# Changing a minibinder against a bacterial HTH hxlR-type domain-containing protein

Target sequence: MKAEAEKDERLTCEVETTLKVIGGRWKVLIIRELLSGIKRFGELQRALPGITQKMLTQQLREMEEDGIIHRQVYAQIPPKVEYSLTPLGVSLQPILHAMHEWAVKHYYQTNINQKSQVEPI

Starting binder sequence: SMSLKDLLVEYAFIFKENFPDIPDTKESMKEILRNRKKMVKLLKKYYESKGIPFEEARDFVYAVLPDLSDDFFDEVVEEYFKRKKERQ

Modelled complex:
């Protein structure tokens, strides 16, 4: 039973593992914000228009569980909670940059007069 | 430095001092401390009454409180009542 599950796991594409870590709309945008420095929850929520408090909480928990962000709690009154990228989280930046460069290159090859206004990650 | 347990115990004292209609029982205090809506409501009233921005306490409630176990809240409440008895 366990050996068959491990065999099936070995057949999984390793890129799929990376996609699970950064997948969805919000996680890459959160990484982008945290690349510019330490952020508090309110700062992240304001930087991500349309994200709800519930969704941001869930995204941050998943990212912390995956080891790509660090949550630092300062027990004081009032309390302070800070989020930052771990070294593992920072290591994702070249991957996101490559995804950005690919999109820019191929989008502009078909739309030379419509250069992208999208900020790089 | 203050632990997270100490922080929540201090909030329990703040709530009872500033909102005397709160029933002072283990069950009522636990329900208040673990309930994000009640925490946000009370902390907003408290911090606004002090002229202190509420944003930091809101961030704590949303980011930290949901990760705390039911047993942790039991520990907080037990400590609150222990310290309350010592203050009398």

The structures and binding effects described here are a model's plausible guesses, and none has been measured.

## Candidate 1: L7A and A63F

What happens if the binder's L7, in helix 1, shrinks to alanine while A63, in helix 4, grows to phenylalanine?

Result: The pair is predicted to be very harmful, and no reliable complex emerges. In the starting design, L7 rests against target A75 and I77, and the backbone of A63 hydrogen-bonds to target R71. Lost hydrophobic contact or crowding by the new ring could each be responsible.

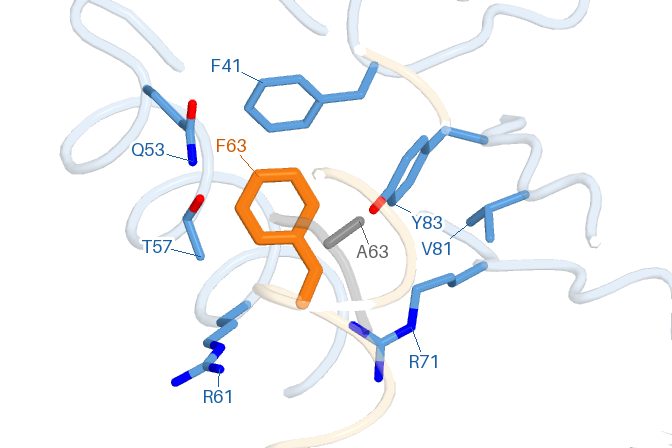
A63F among target F41, R61, R71 and Y83, with the old side chain gray, the new one orange and target residues blue. These views use one predicted model apiece and draw its polar contacts as dashes; the text goes by what most predictions agree on, which may be fewer bonds.

## Candidate 2: D59M and D67E

How does the starting design respond to D59M and D67E, both in helix 4?

Result: These changes are predicted to be severely harmful, leaving the binder without a dependable placement. D59 lies against target F41 and hydrogen-bonds to the backbone of target G42, while D67 forms salt bridges with target R61 and R71. Glutamate keeps its charge, but methionine cannot match aspartate's hydrogen bonding, making D59M the likelier cause.

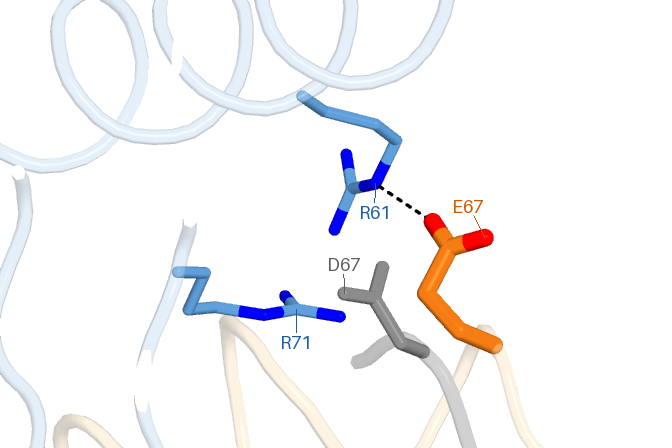
D67E beside target R61 and R71.

## Candidate 3: V40L, I52L and D59N

What comes of V40L in helix 3, I52L in a loop and D59N in helix 4?

Result: The combination is predicted to be helpful and becomes the best design so far, with all three changes carried forward. N59 preserves aspartate's contacts with target F41 and G42, without the charge. Binder positions 40 and 52 make no lasting target contact before or after. Elsewhere, binder Y47 leaves target I77, and binder P66 stops resting on target R61, so the contacts do not explain the gain.

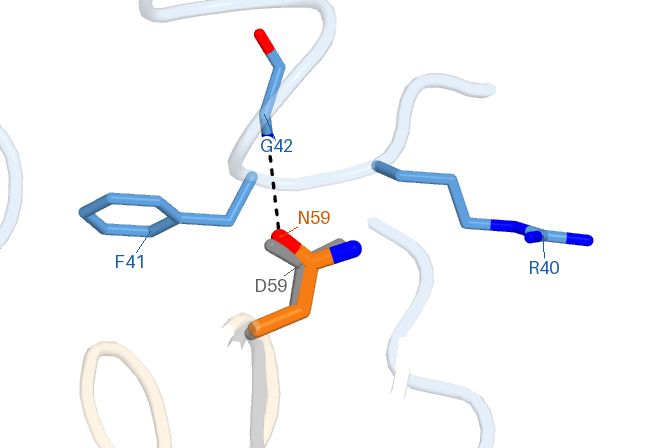
D59N near target R40, F41 and G42.

## Candidate 4: L7I, Y11L and E56D

What do L7I and Y11L in helix 1 do alongside E56D in helix 4?

Result: The set is predicted to be harmless but brings no gain, and it is not kept. The binder shifts position. I7 retains target A75 and I77 and trades P79 for Q76, while L11 only grazes the I77 that tyrosine leaned on. D56 keeps the salt bridge to target R40 and picks up a hydrogen bond to target G42 as binder N59 loses its own. Binder E55 loses its salt bridge, but Y46 and Y47 gain contacts along target residues 77 to 79, perhaps balancing the losses.

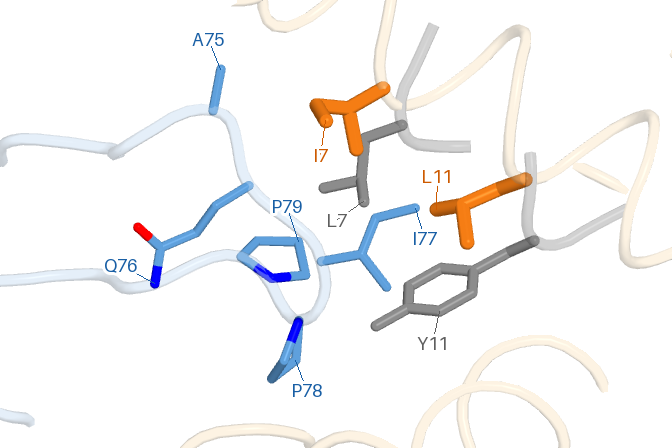
L7I and Y11L along target A75, Q76, I77, P78 and P79.

## Candidate 5: S3I, E55L, A57L and P66I

How does the binder fare with S3I near its N-terminus and E55L, A57L and P66I in helix 4?

Result: A very harmful effect is predicted. L55 gives up the salt bridge to target R46, and L57 loses a faint contact with target P79. Where P66 met target T57 and made a backbone hydrogen bond to R61, isoleucine merely brushes R61. Position 3 stays marginal, and binder N59 loses its hydrogen bond. The added hydrophobic groups apparently find little to replace these polar interactions.

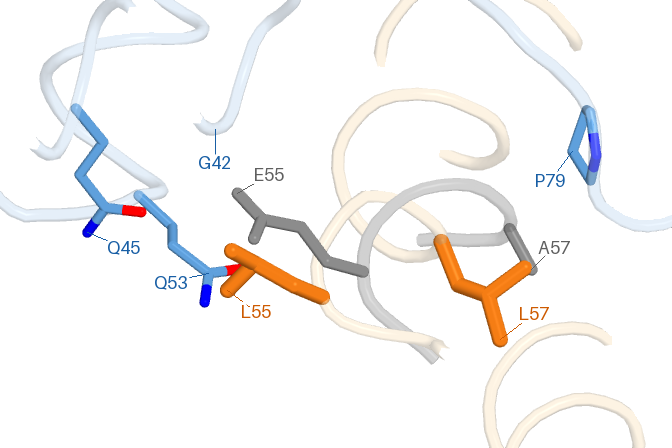
E55L and A57L with target G42, Q45, Q53 and P79, the old binder laid onto the new pose.

## Candidate 6: L7F, E56S and V64D

What follows from L7F in helix 1 together with E56S and V64D in helix 4?

Result: The trio is predicted to be highly harmful, and the model cannot settle on a complex. L7 had nestled against target A75, I77 and P79, E56 had paired with target R40, and V64 had covered target V73 and V81. Putting a charge against two valines is probably costly, though the other changes may contribute.

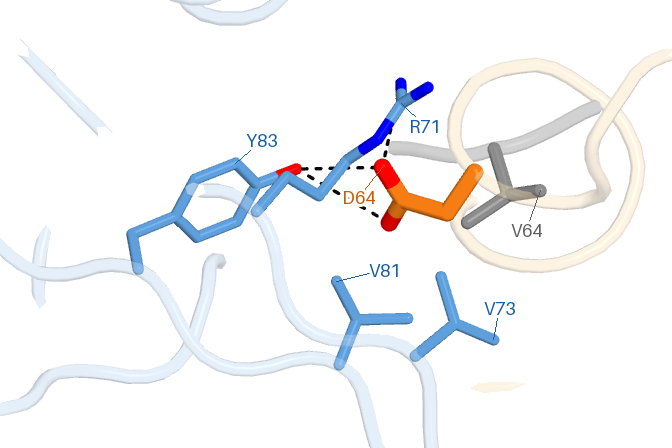
V64D facing target R71, V73, V81 and Y83.

## Candidate 7: L4V and R36E

What is the effect of L4V in helix 1 with the charge reversal R36E in helix 3?

Result: Together they are predicted to be helpful, and both enter the best design so far. Each sits at the rim of the interface. Position 4 grazes target A75 before and both V73 and A75 after. R36 brushed target Q53 and K54, whereas E36 brushes only Q53. Removing a positive charge near that lysine may ease repulsion, but neither change is tested alone.

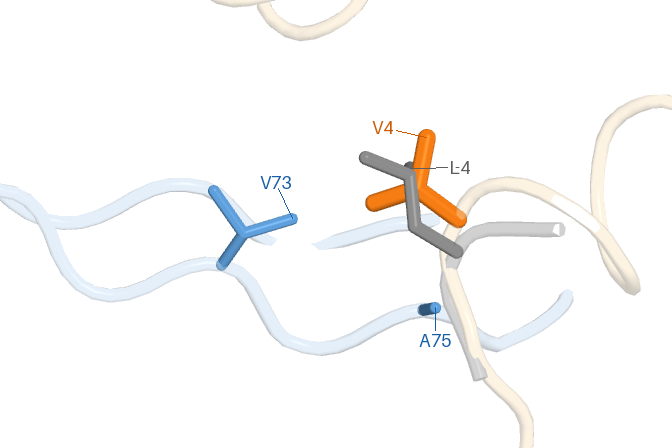
L4V near target V73 and A75.

## Candidate 8: L7R, Y11L, Y47G and V64I

Where do L7R and Y11L in helix 1, Y47G in helix 3 and V64I in helix 4 take the design?

Result: This group is predicted to be very harmful, with no trustworthy binding arrangement. Binder L7, Y11 and Y47 all leaned on target I77, and V64 on target V73. Y11L is tolerated in candidate 4, but adding a charge and deleting a ring as well may strip away too much of the hydrophobic surface around I77.

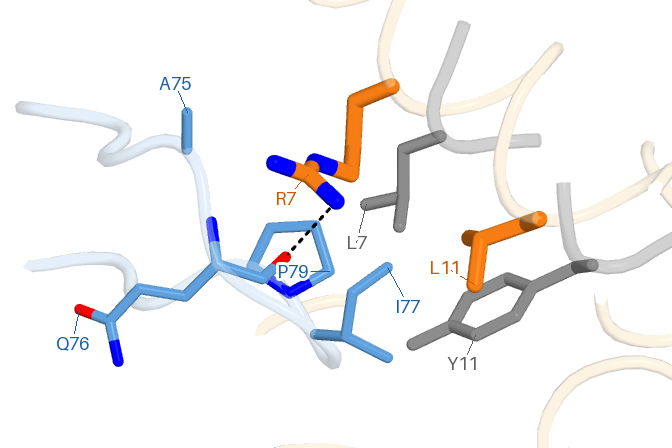
L7R and Y11L beside target A75, Q76, I77 and P79.

## Candidate 9: Y47F and Y62L

What happens when two binder tyrosines are replaced, through Y47F in helix 3 and Y62L in helix 4?

Result: The prediction is that this is strongly harmful. F47 still meets target I77 and P78. L62 still meets target F41 and Q53, but its backbone hydrogen bond to target T57 disappears. Despite new contacts elsewhere, binder N59 loses its hydrogen bond to target G42, and binder A63 leaves target Y83. The ring at 62 may help seat helix 4, although Y47F cannot be excluded.

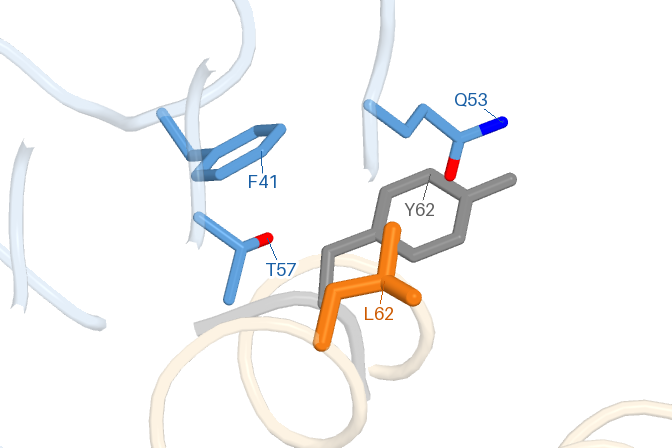
Y62L with target F41, Q53 and T57.

## Candidate 10: Y11F, Y47E, P53A and E56D

How do Y11F in helix 1, Y47E in helix 3, P53A in a loop and E56D in helix 4 work together?

Result: They are predicted to be very harmful. F11 keeps target I77 and adds P79, and D56 keeps its salt bridge to target R40 and adds contact with P78. However, E47 loses target I77 and scarcely reaches P78, while A53 gives up proline's contact with P78. The damage plausibly comes from withdrawing nonpolar surface from this target loop.

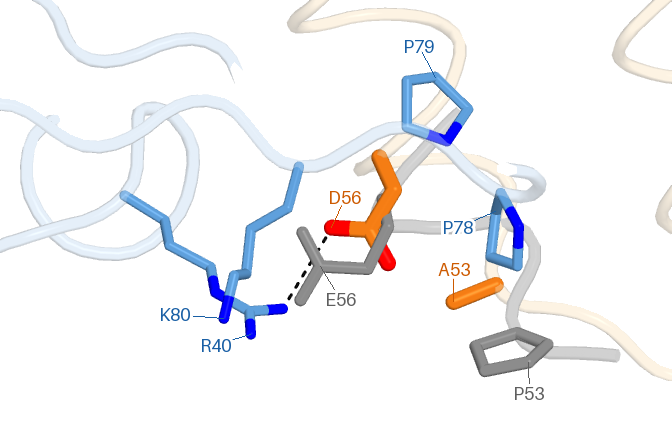
E56D and P53A near target R40, P78, P79 and K80.

## Candidate 11: E56D and V76A

What does shortening two side chains do, with E56D in helix 4 and V76A in helix 5?

Result: The pair is predicted to be harmful. D56 retains the salt bridge to target R40, and position 76 has no lasting target contact in either form. The contacts leave this decline unexplained, though alanine might weaken the binder's own packing.

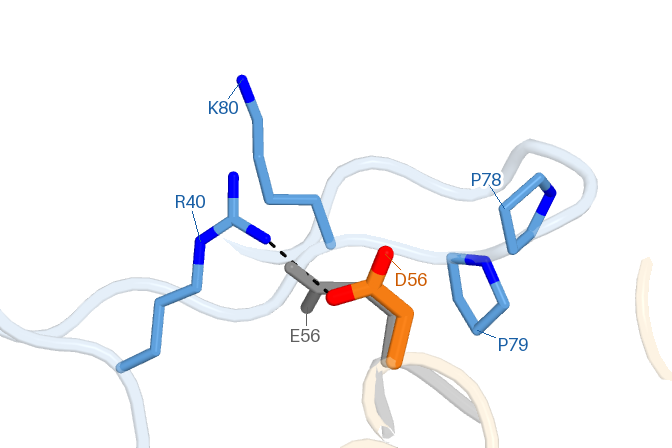
E56D beside target R40, P78, P79 and K80.

## Candidate 12: S1G, I32L, E56S and V76A

What if S1G at the N-terminus and I32L in helix 2 accompany E56S and V76A?

Result: A harmful effect is predicted here. S56 replaces the salt bridge to target R40 with a hydrogen bond, and the other three positions stay off the interface. The lost charge pairing may matter, but V76A is shared with candidate 11 and could contribute to both declines.

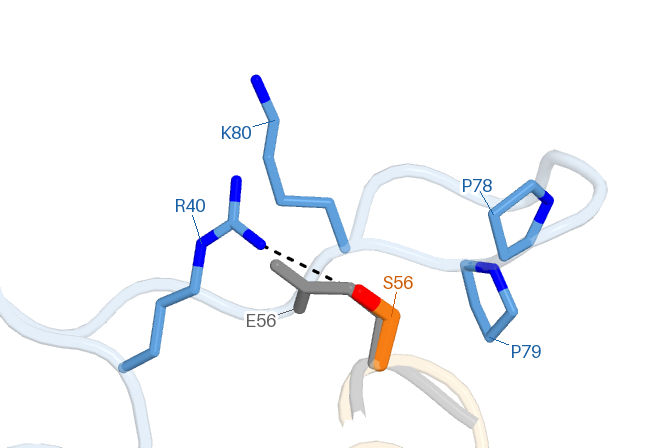
E56S with target R40, P78, P79 and K80.

## Candidate 13: P53K, E55G, E56G and N59V

How does the design take P53K in the loop before helix 4, plus E55G, E56G and N59V within that helix?

Result: These four are predicted to be severely harmful. The glycines forfeit the salt bridges to target R46 and R40, and K53 hardly reaches target P78. V59 touches target F41 and V81 but loses the hydrogen bond to G42. Beyond removing these polar anchors, adjacent glycines probably loosen the helix.

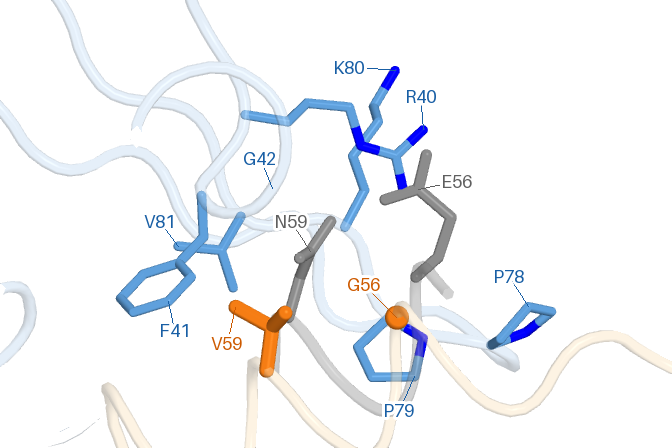
N59V and E56G among target R40, F41, G42, P79 and V81.

## Candidate 14: S3T, T25D, E56S and N59D

What results from the loop changes S3T and T25D with E56S and N59D in helix 4?

Result: The set is predicted to be harmless, with no advantage, and is not carried forward. S56 gives up target R40 and hydrogen-bonds to the backbone of target P79. D59 keeps asparagine's contacts with target F41 and G42. Position 3 remains marginal and position 25 stays off the interface. The R40 salt bridge thus seems dispensable here, perhaps because D59 restores negative charge nearby.

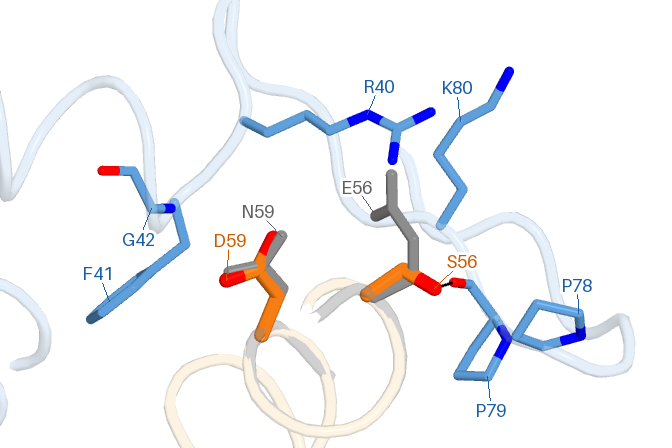
N59D and E56S near target R40, F41, G42 and P79.

## Candidate 15: F15L, M39F, D67E and D71E

What comes of F15L in helix 1, M39F in helix 3, D67E in helix 4 and D71E in helix 5?

Result: All four together are predicted to be helpful and join the best design so far. The longer E67 keeps the salt bridges to target R61 and R71 while escaping aspartate's closeness to the like-charged target E64. Its success here points further toward D59M as the trouble in candidate 2. The other three positions make no lasting target contact, yet binder L7 and Y11 gain target P79, and binder I14 gains target I77. Repacking within the binder may seat helix 1 better, so the credit is shared.

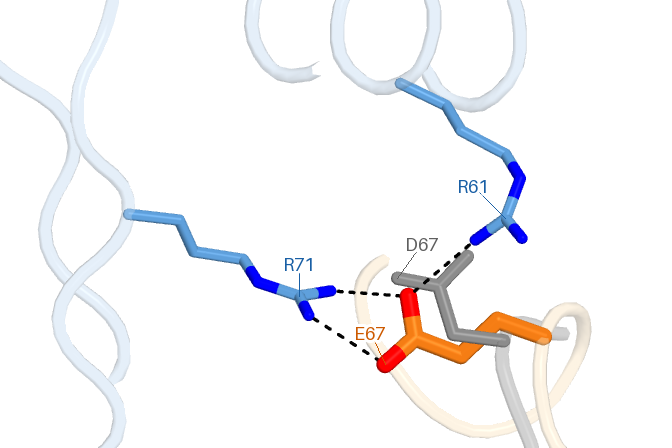
D67E facing target R61 and R71.

## Candidate 16: E36Q, E56D, F60L and A63V

What happens with E36Q in helix 3 and E56D, F60L and A63V in helix 4?

Result: The combination is predicted to be very harmful. Q36 loses the hydrogen bond that E36 now makes with target Q53, while D56 stays paired with target R40. L60 keeps target P79 but loses V81. V63 leaves target Y83 and gains contacts with R61 and R71. Binder N59 and Y62 also lose their holds on target G42 and F41, respectively, suggesting that the altered side-chain sizes unsettle helix 4.

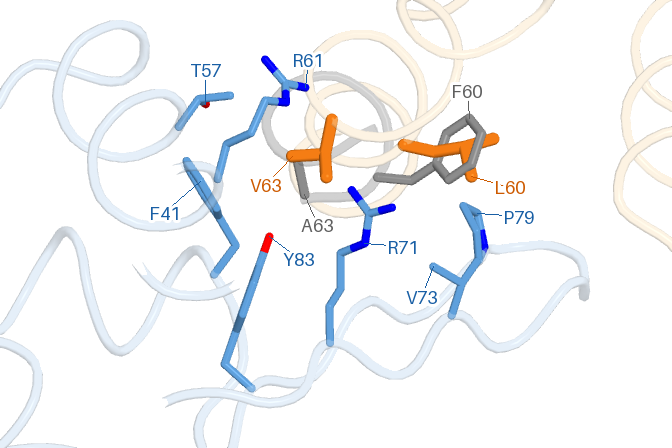
A63V and F60L among target F41, R61, R71, P79 and Y83.

## Candidate 17: E36M and E56S

What is the effect of replacing two glutamates, through E36M in helix 3 and E56S in helix 4?

Result: This is predicted to be highly harmful, and no credible complex forms. The changes remove the side chains that hydrogen-bond to target Q53 and pair with target R40. Since E56S is tolerated in candidate 14, the cause may be E36M or the loss of both charges without compensation.

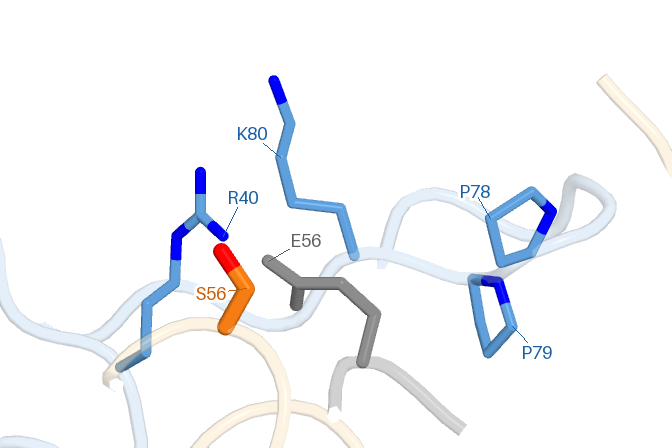
E56S near target R40, P78, P79 and K80, with the variant laid onto the earlier design's pose.

## What this target wants from a binder

The best design overall is candidate 15, which is predicted to bind far better than the start and has a confidently modelled interface. It carries L4V, F15L, R36E, M39F, V40L, I52L, D59N, D67E and D71E.

Its sequence: SMSVKDLLVEYAFILKENFPDIPDTKESMKEILRNEKKFLKLLKKYYESKGLPFEEARNFVYAVLPELSDEFFDEVVEEYFKRKKERQ

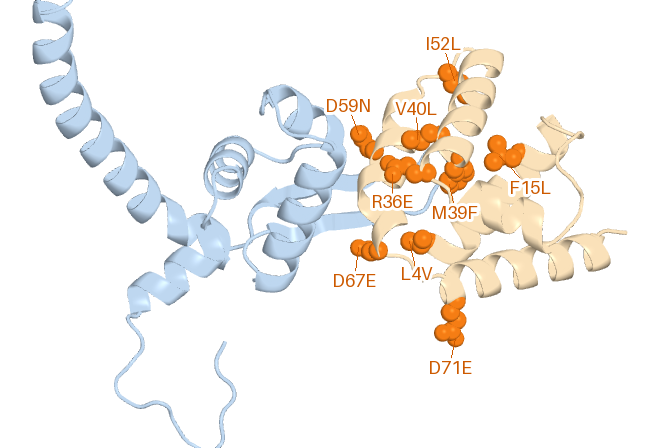
The whole final complex, with the target pale blue, the binder pale orange and side chains that differ from the start as orange spheres.

Because the changes come in groups, preferences at single positions remain inferences. The predictions favor hydrophobic cover for the target loop from A75 to P79, supplied by binder L7, Y11, I14 and Y47. Along helix 4, they favor aromatic F60 against target P79 and V81, aromatic Y62 against F41 and Q53, a small A63 by Y83, and nonpolar V64 against V73.

Around these, they favor asparagine or aspartate at binder position 59, hydrogen-bonding to the backbone of target G42. Acidic side chains suit the target's arginines, with binder E55 pairing with R46, E67 with R61 and R71, and the sometimes replaceable E56 with R40. Glutamate is also favored at binder position 36, beside target Q53.

The predictions argue against charges at binder positions 7, 47 and 64, bulk at 63, nonpolar replacements at 36, 55 and 59, and glycines in helix 4.